# Side-chain swaps in a minibinder against a *Micromonospora* anti-sigma factor antagonist

The surface that the binder covers on the *Micromonospora* anti-sigma factor antagonist is formed mainly by two helical stretches. Leucine, valine, isoleucine and methionine give it a nonpolar center, while arginines and aspartates line its edges.

Target sequence: MSVDRSVPLAPVIRVVGDLAYTTAAPLRAEIDRTMGTDPTTLVLDFGGLQFIDSTGLSVIVHAWREAQQRSVRLRLRAVPRFLETILDMTGVTGLLSREPASTEPDGQTPVTA

Starting design, a helical minibinder of 80 residues: MSEEKEFEYVRLVFQALEFRRLVERHGDEEDKRDFRRLKRLLKRVLENPNDDEAWDRLKRMMRKVLRKMREKEAEEEGNN

A model of the two together, with the target as the first chain:
């Protein structure tokens, strides 16, 4: 897990490896600490996520509820298919998909490859 | 949402994922309707965690779905 604060009002928390019983508490603590800085947006980046269990999912639900209560825009980035499936059951993905996401083609700068 | 409701909610989500797999493999039209209703209830309780009626409907729907899953598992193991 790492935190990128290069855009202070839109911090990015990167989750790598397993998000499960042994790794969930550090992520929850970082979400709470970052929300305490009153950002406009919180980004959770799952590009390195390998596995999630119920304890890990509860942290994502927690993040969503805290963001709603604080009027923080929660964005999920680089969501792997297995996590998309889980989030679809919750409706969280549907709520986030109504707002611009980094994976949507919204006419931004072209990617040089 | 309280910690107890968070935990219960997440448990229900993973149970719904088990049912989703069953519906995708060989669910009939009733199973598909039950799955859509289950998703709707999960969304409703997430958006309205203090709506006790919605929680009650969700739990009742999940009990029905779990019964269906147990029945279909028994059929498969019995060389249905």
């Amino acid at each position: 897990m790492s935190v990128d604060r290069s855009v202070p009002l839109a911090p990015v928390i990167r989750v790598v490896g397993d998000l499960a019983y042994t790794t969930a508490a550090p992520l929850r603590a970082e979400i709470d600490r970052t929300m305490g800085t009153d950002p406009t947006t919180l980004v959770l980046d799952f590009g390195g996520l390998q596995f999630i269990d119920s304890t890990g999912l509860s942290v994502i639900v927690h993040a969503w509820r805290e963001a709603q209560q604080r009027s923080v825009r929660l964005r999920l980035r680089a969501v792997p298919r297995f996590l998309e499936t889980i989030l679809d059951m919750t409706g969280v993905t549907g709520l986030l998909s109504r707002e611009p996401a980094s994976t949507e083609p919204d006419g931004q700068t072209p990617v040089t490859a | 949402m309280s910690e107890e409701k968070e935990f219960e909610y997440v448990r229900l989500v993973f149970q719904a994922l088990e049912f989703r797999r069953l519906v995708e493999r060989h669910g009939d039209e009733e199973d598909k309707r039950d799955f859509r209703r289950l998703k709707r209830l999960l969304k409703r309780v997430l958006e309205n965690p203090n709506d006790d009626e919605a929680w009650d409907r969700l739990k009742r729907m999940m009990r029905k779905v779990l019964r269906k899953m147990r029945e279909k598992e028994a059929e498969e193991e019995g060389n249905n």

From the binder's first helix, Y9, V10, V13, F14 and L17 lie across a target patch that includes L57, V61, I86, M89 and T90. The second helix reaches target W64, R65 and M89. Salt bridges join binder E6 to target R28 and binder K39 to target D88.

All structures and binding effects described here are computed estimates, and none has been tested by experiment. Each round makes one or more swaps in the template, meaning the best design so far.

## Round 1: F7Q

Carrying F7Q, the binder is predicted to hold the target more strongly than the starting design does. On the first helix, F7 has no stable partner, whereas glutamine grazes target S58. Binder V13 gains target M89, and Y9 loses its hydrogen bond to the backbone of target T90. A polar residue may suit this peripheral site better. F7Q enters the template.

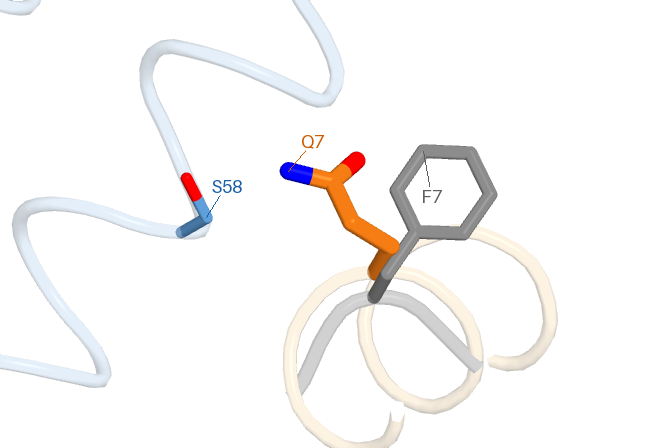
F7Q beside target S58, with the old side chain in gray, the new one in orange and the target in blue. In every panel, a dashed line is a polar contact in that particular model; the text goes by what most predictions agree on, which may be fewer bonds.

## Round 2: R20D

Binding is modeled for R20D, which hurts it severely. R20, on the first helix, lightly touches target T85 and M89, but with aspartate the binder cannot be placed reliably. A negative charge near target D88 may be unfavorable, as may the loss of arginine's reach. The template keeps R20.

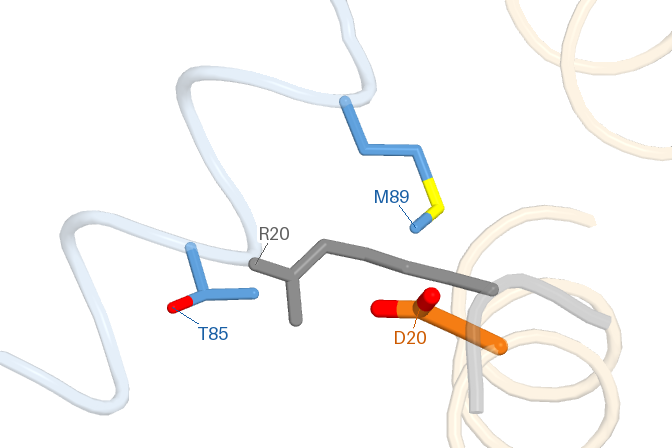
R20D with target T85 and M89.

## Round 3: V13A, F14I and L17M

Our calculations indicate that V13A, F14I and L17M together disfavor complex formation. Binder position 13 gives up target L57, position 14 loses target D53 and I86, and position 17 loses target M89. The salt bridge from binder K39 also disappears. Thinner packing along the first helix is a plausible cause, though no single swap can be blamed. None is retained.

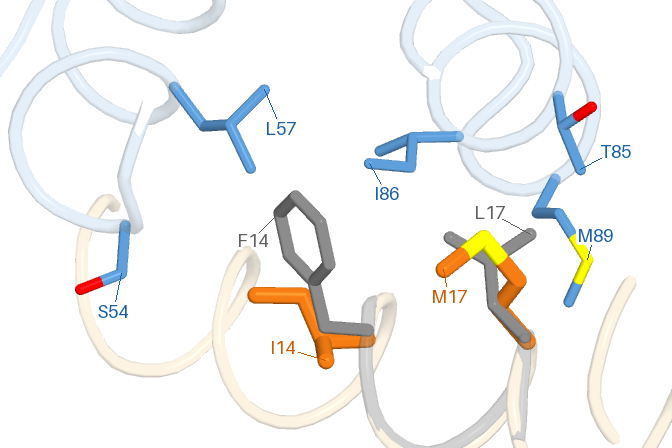
F14I and L17M with target S54, L57, T85, I86 and M89, the old binder overlaid on the new pose.

## Round 4: F35R

With F35R applied, binding is expected to be enhanced. F35, on the second helix, rests against target M89, while arginine makes no lasting contact with the target. The contacts therefore do not explain the gain. F35R joins F7Q in the template.

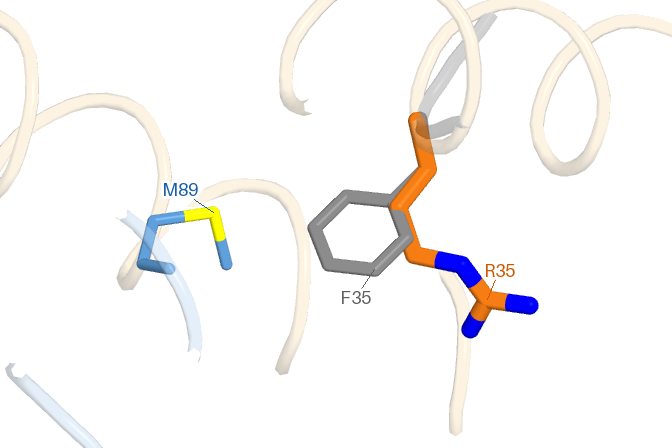
F35R with target M89.

## Round 5: E24P

Carrying E24P, the binder forms a far weaker predicted interaction than the template. E24 has no regular partner on the target, yet the variant has no dependable bound arrangement. Proline lacks the amide hydrogen used in helical hydrogen bonding, so it probably distorts the first helix. The swap is discarded.

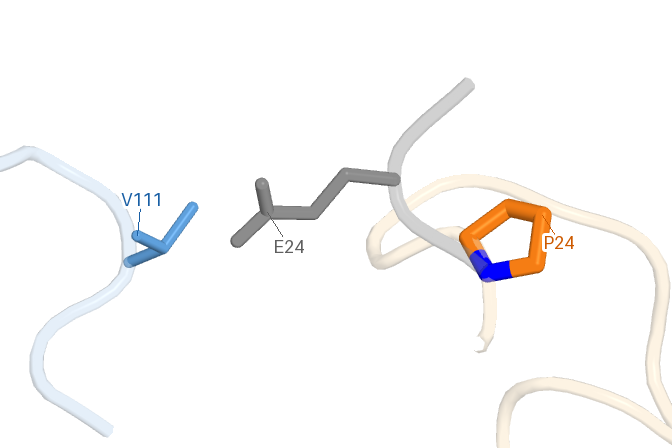
E24P with target V111, the variant overlaid on the earlier design's pose.

## Round 6: E77A

Binding is computed for E77A, which neither helps nor hurts it appreciably. The position lies on the third helix, where neither glutamate nor alanine engages the target, and both residues are comfortable in a helix. The template retains E77.

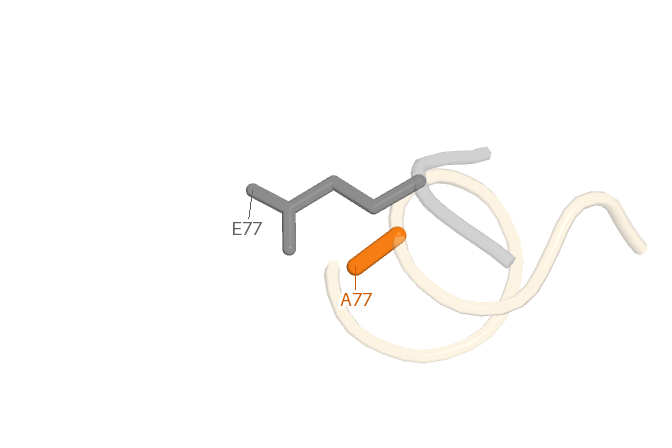
E77A, with no target residue near enough to be drawn.

## Round 7: V13F

Our calculations indicate that V13F strongly disfavors complex formation. V13 sits against target L57 and M89 in the middle of the interface, and the variant yields no trustworthy pose. The ring is probably too large for the space that valine fills. V13 stays.

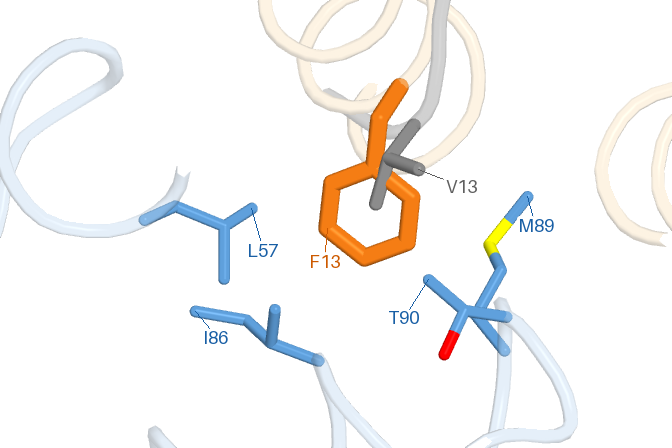
V13F with target L57, I86, M89 and T90.

## Round 8: K39I

With K39I applied, predicted binding is greatly reduced. From the second helix, K39 hydrogen-bonds to the backbone of target D88 and lies against that residue and target G91. Isoleucine meets only target M89, which binder V13 and A16 cease to contact. The site appears to need a long side chain with a polar tip, and K39 is kept.

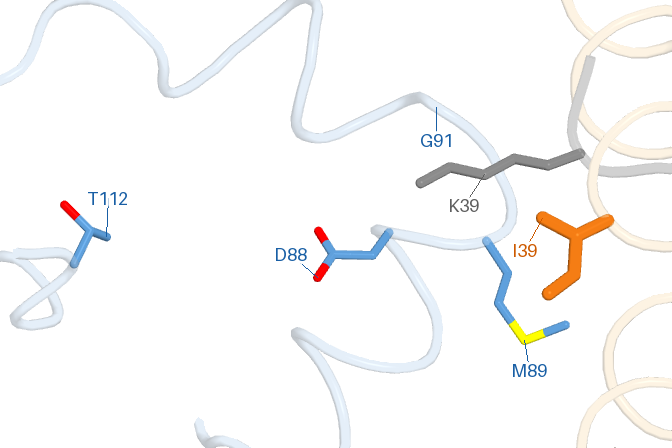
K39I with target D88, M89, G91 and T112.

## Round 9: V10E

Carrying V10E, the binder has a much weaker modeled hold on the target. V10 nestles against target S54, L57 and S58, of which glutamate keeps only S58. The bridge from binder E6 to target R28 is lost, as is the contact of binder Y9 with target V61. A longer, charged residue seems to unsettle this close approach of the helices. The swap is dropped.

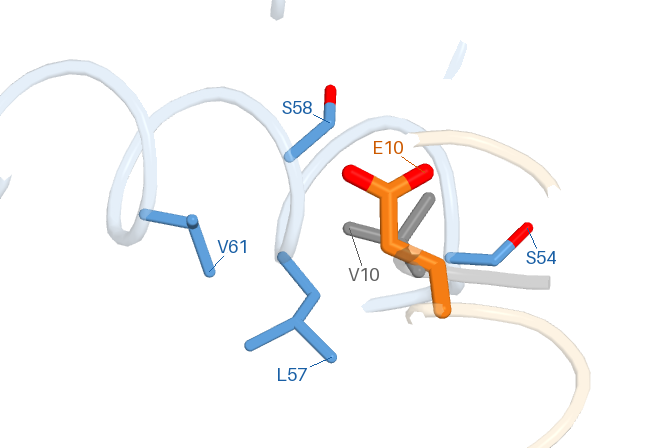
V10E with target S54, L57, S58 and V61.

## Round 10: Y9F

Binding is modeled for Y9F, which hurts it greatly. Both rings lie on target V61 and T90. Binder K43 loses target G91, but other contacts appear, including a salt bridge from binder R20 to target D88. The swap removes only a hydroxyl, so that group seems to matter, although the contacts do not show why. Y9 remains.

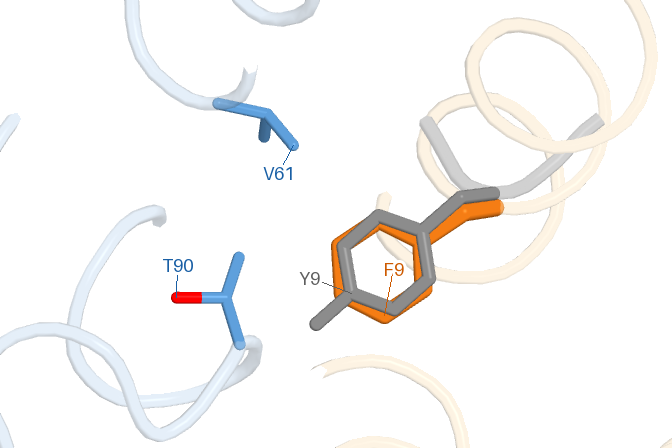
Y9F with target V61 and T90.

## Round 11: R20F

Our calculations indicate that R20F heavily disfavors the complex. In the current template R20 leans on target M89, whereas the variant cannot be positioned with confidence. Since both an acid and an aromatic ring fare badly here, arginine's combination of flexible length and positive charge may be what counts. The template is unchanged.

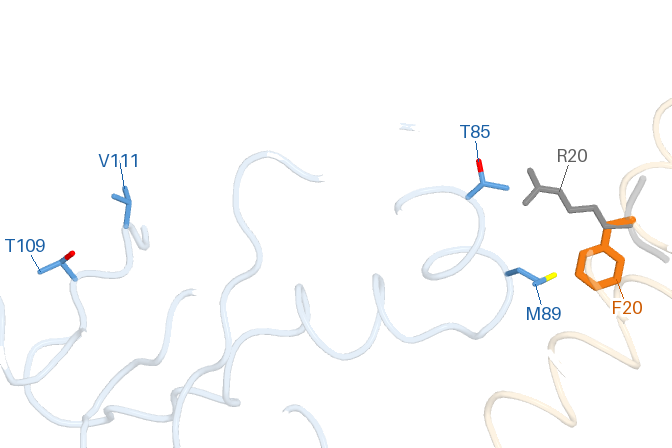
R20F with target T85, M89, T109 and V111.

## Round 12: F14E

With F14E applied, binding is expected to fall sharply. The ring of F14 spans target D53, S54, L57 and I86, while glutamate retains only S54. The loss probably reflects uncovered nonpolar surface, perhaps compounded by repulsion from target D53. F14 is kept.

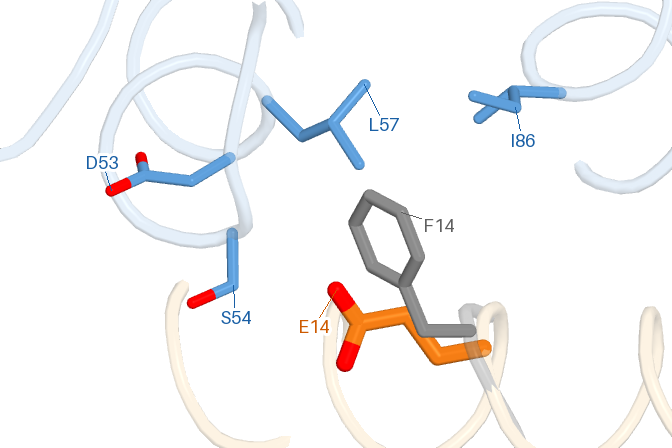
F14E with target D53, S54, L57 and I86.

## Round 13: P49T

Carrying P49T, the binder forms a weaker predicted interaction than the template. P49, in the loop after the second helix, rests on target R65, which threonine only brushes. Proline may supply both a packing surface and rigidity in the loop. The swap is not adopted.

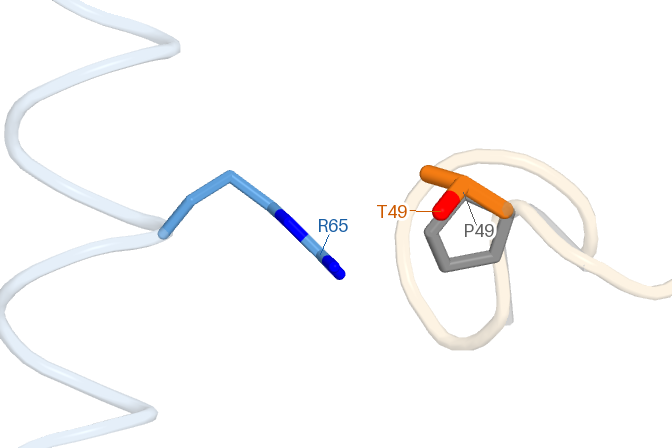
P49T with target R65, the old binder overlaid on the new pose.

## Round 14: F14R

Binding is computed for F14R, which damages it severely. Arginine hydrogen-bonds to target S54 but loses the ring's broad packing, and neighboring binder V13 trades target L57 and M89 for T90. Both charges have now fared poorly at this position, which points to lost hydrophobic contact as the shared cause. F14 again stays.

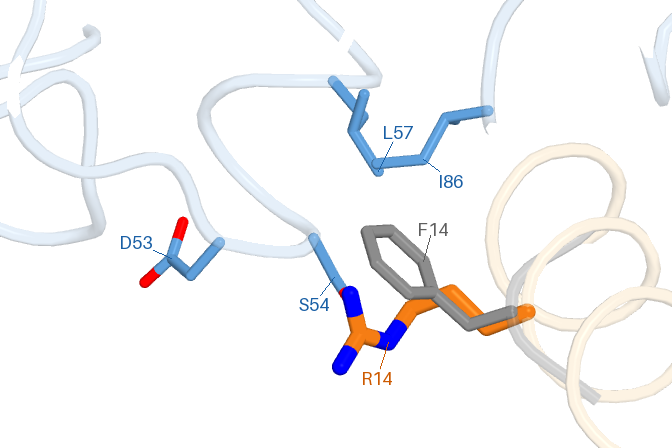
F14R with target D53, S54, L57 and I86.

## Round 15: F14M, L38A and K43Q

Our calculations indicate that F14M, L38A and K43Q together strongly disfavor complex formation. Methionine only skims target L57 and I86, and binder position 38 has no stable target contact before or after. K43 lies against target G91 and V92 and shares a main-chain hydrogen bond with target T90, whereas glutamine merely grazes T90 and G91. Losses on either helix could be responsible. All three swaps are discarded.

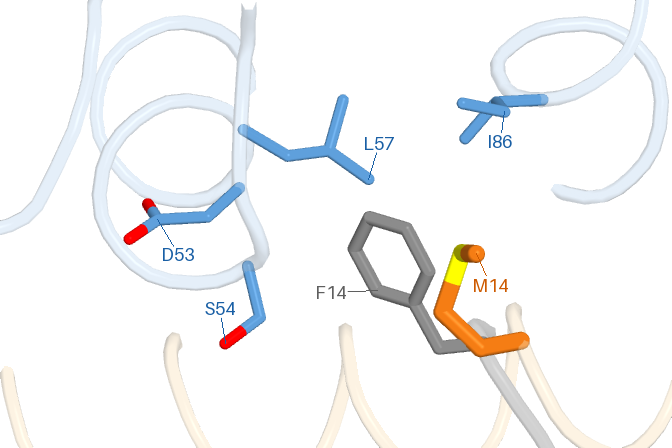
F14M with target D53, S54, L57 and I86.

## Round 16: V10A, L17V and L42I

With V10A, L17V and L42I applied, predicted binding is enhanced. A10 preserves the contacts with target S54, L57 and S58. V17 keeps target I86 and M89 while releasing T85, and I42 still meets target M89.

Elsewhere, binder E3 gains target R28, E6 hydrogen-bonds to target H62, and V13 reaches target T90. Smaller nonpolar residues may let the first helix settle closer, but the credit belongs to the set. All three enter the template.

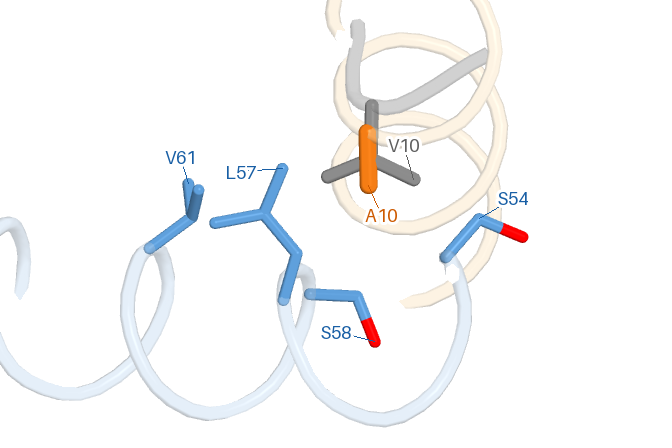
V10A with target S54, L57, S58 and V61.

## Round 17: E47R

Carrying E47R, the binder forms a modeled interaction that roughly matches the template's. Near the end of the second helix, E47 brushes target W64 and V92, and arginine instead brushes target R65. Such marginal contact may explain why reversing the charge matters so little. E47 is retained.

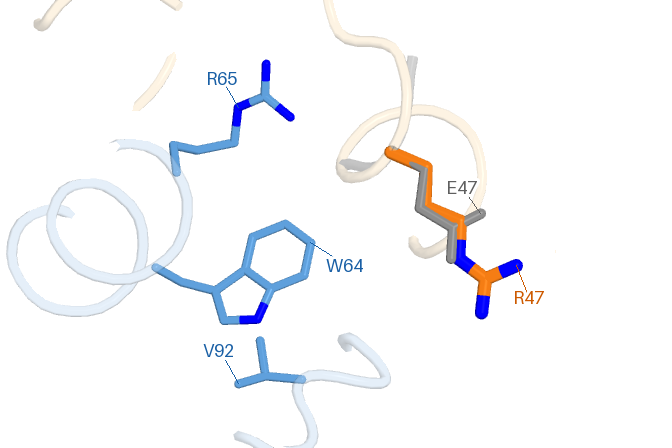
E47R with target W64, R65 and V92.

## Round 18: S2T, E18R and R20M

Binding is modeled for S2T, E18R and R20M, which together hurt it. Binder positions 2 and 18 make no sustained target contact in either form. Methionine lies on target M89 and T90 but cannot reproduce the salt bridge that R20 now makes with target D88. Binder V13, A16 and V17 also lose target M89, although R21 gains it. R20M is the likeliest cause but is not tested alone. The template stands.

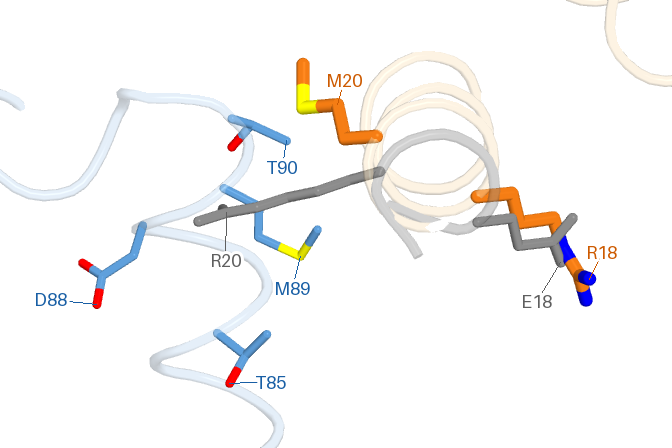
R20M and E18R with target T85, D88, M89 and T90.

## Round 19: E3L, R11L and K39L

Our calculations indicate that E3L, R11L and K39L jointly disfavor complex formation. The leucines at binder positions 3 and 11 preserve, respectively, the contact with target R28 and a light touch on target S54. L39 still meets target M89, but target D88 loses its salt bridges to both binder positions 39 and 20. This echoes K39I, though the other swaps may contribute. None is carried forward.

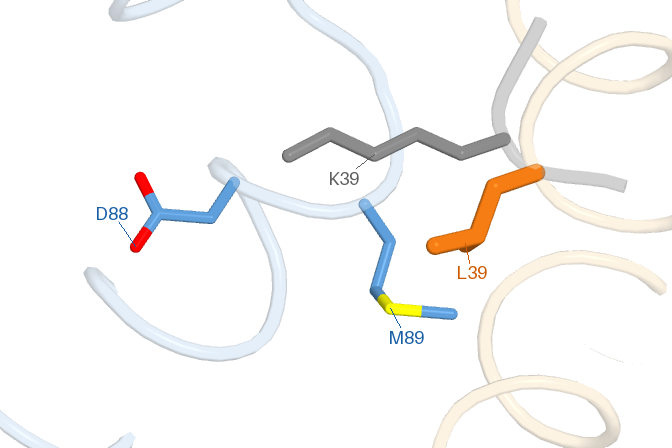
K39L with target D88 and M89.

## The design with F7Q, V10A, L17V, F35R and L42I

The best design overall is the template from round 16, whose predicted binding is far better than that of the starting design. Its interface is modeled with confidence.

Final sequence: MSEEKEQEYARLVFQAVEFRRLVERHGDEEDKRDRRRLKRLIKRVLENPNDDEAWDRLKRMMRKVLRKMREKEAEEEGNN

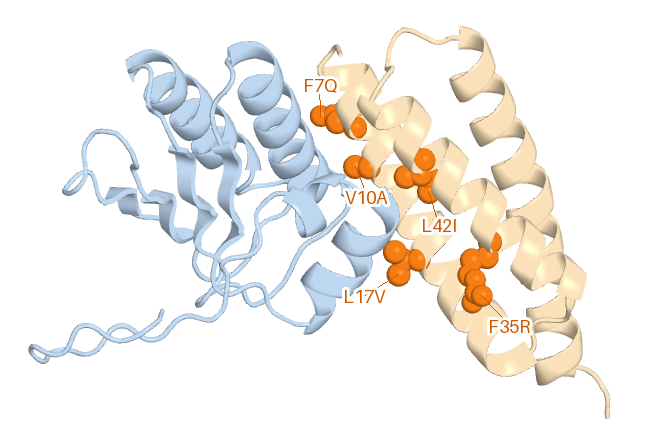
The whole final complex, with the target in pale blue, the binder in pale orange and the side chains that differ from the start as orange spheres.

## What the target asks of a binder

The predictions favor a closely fitted nonpolar face on the first helix. Binder F14 provides a broad ring over target L57 and I86, and V13 a compact side chain against target L57, M89 and T90. Tyrosine is preferred to phenylalanine at binder position 9, beside target V61. Small residues at binder positions 10 and 17 are favored as a set with I42, while L46 covers target W64 and V92.

Around this center, the favored design pairs charges: binder R20 and K39 both bridge to target D88 while resting on M89, and binder E6 engages target R28 and H62. The models also prefer glutamine at binder position 7, arginine at 35 and proline in the loop at 49, and are indifferent to the swaps tried at 47 and 77.

The predictions argue against either charge at binder position 14, an acid at 10 or 20, an aromatic ring at 13 or 20, a purely nonpolar residue at 39, and proline at 24 within the first helix.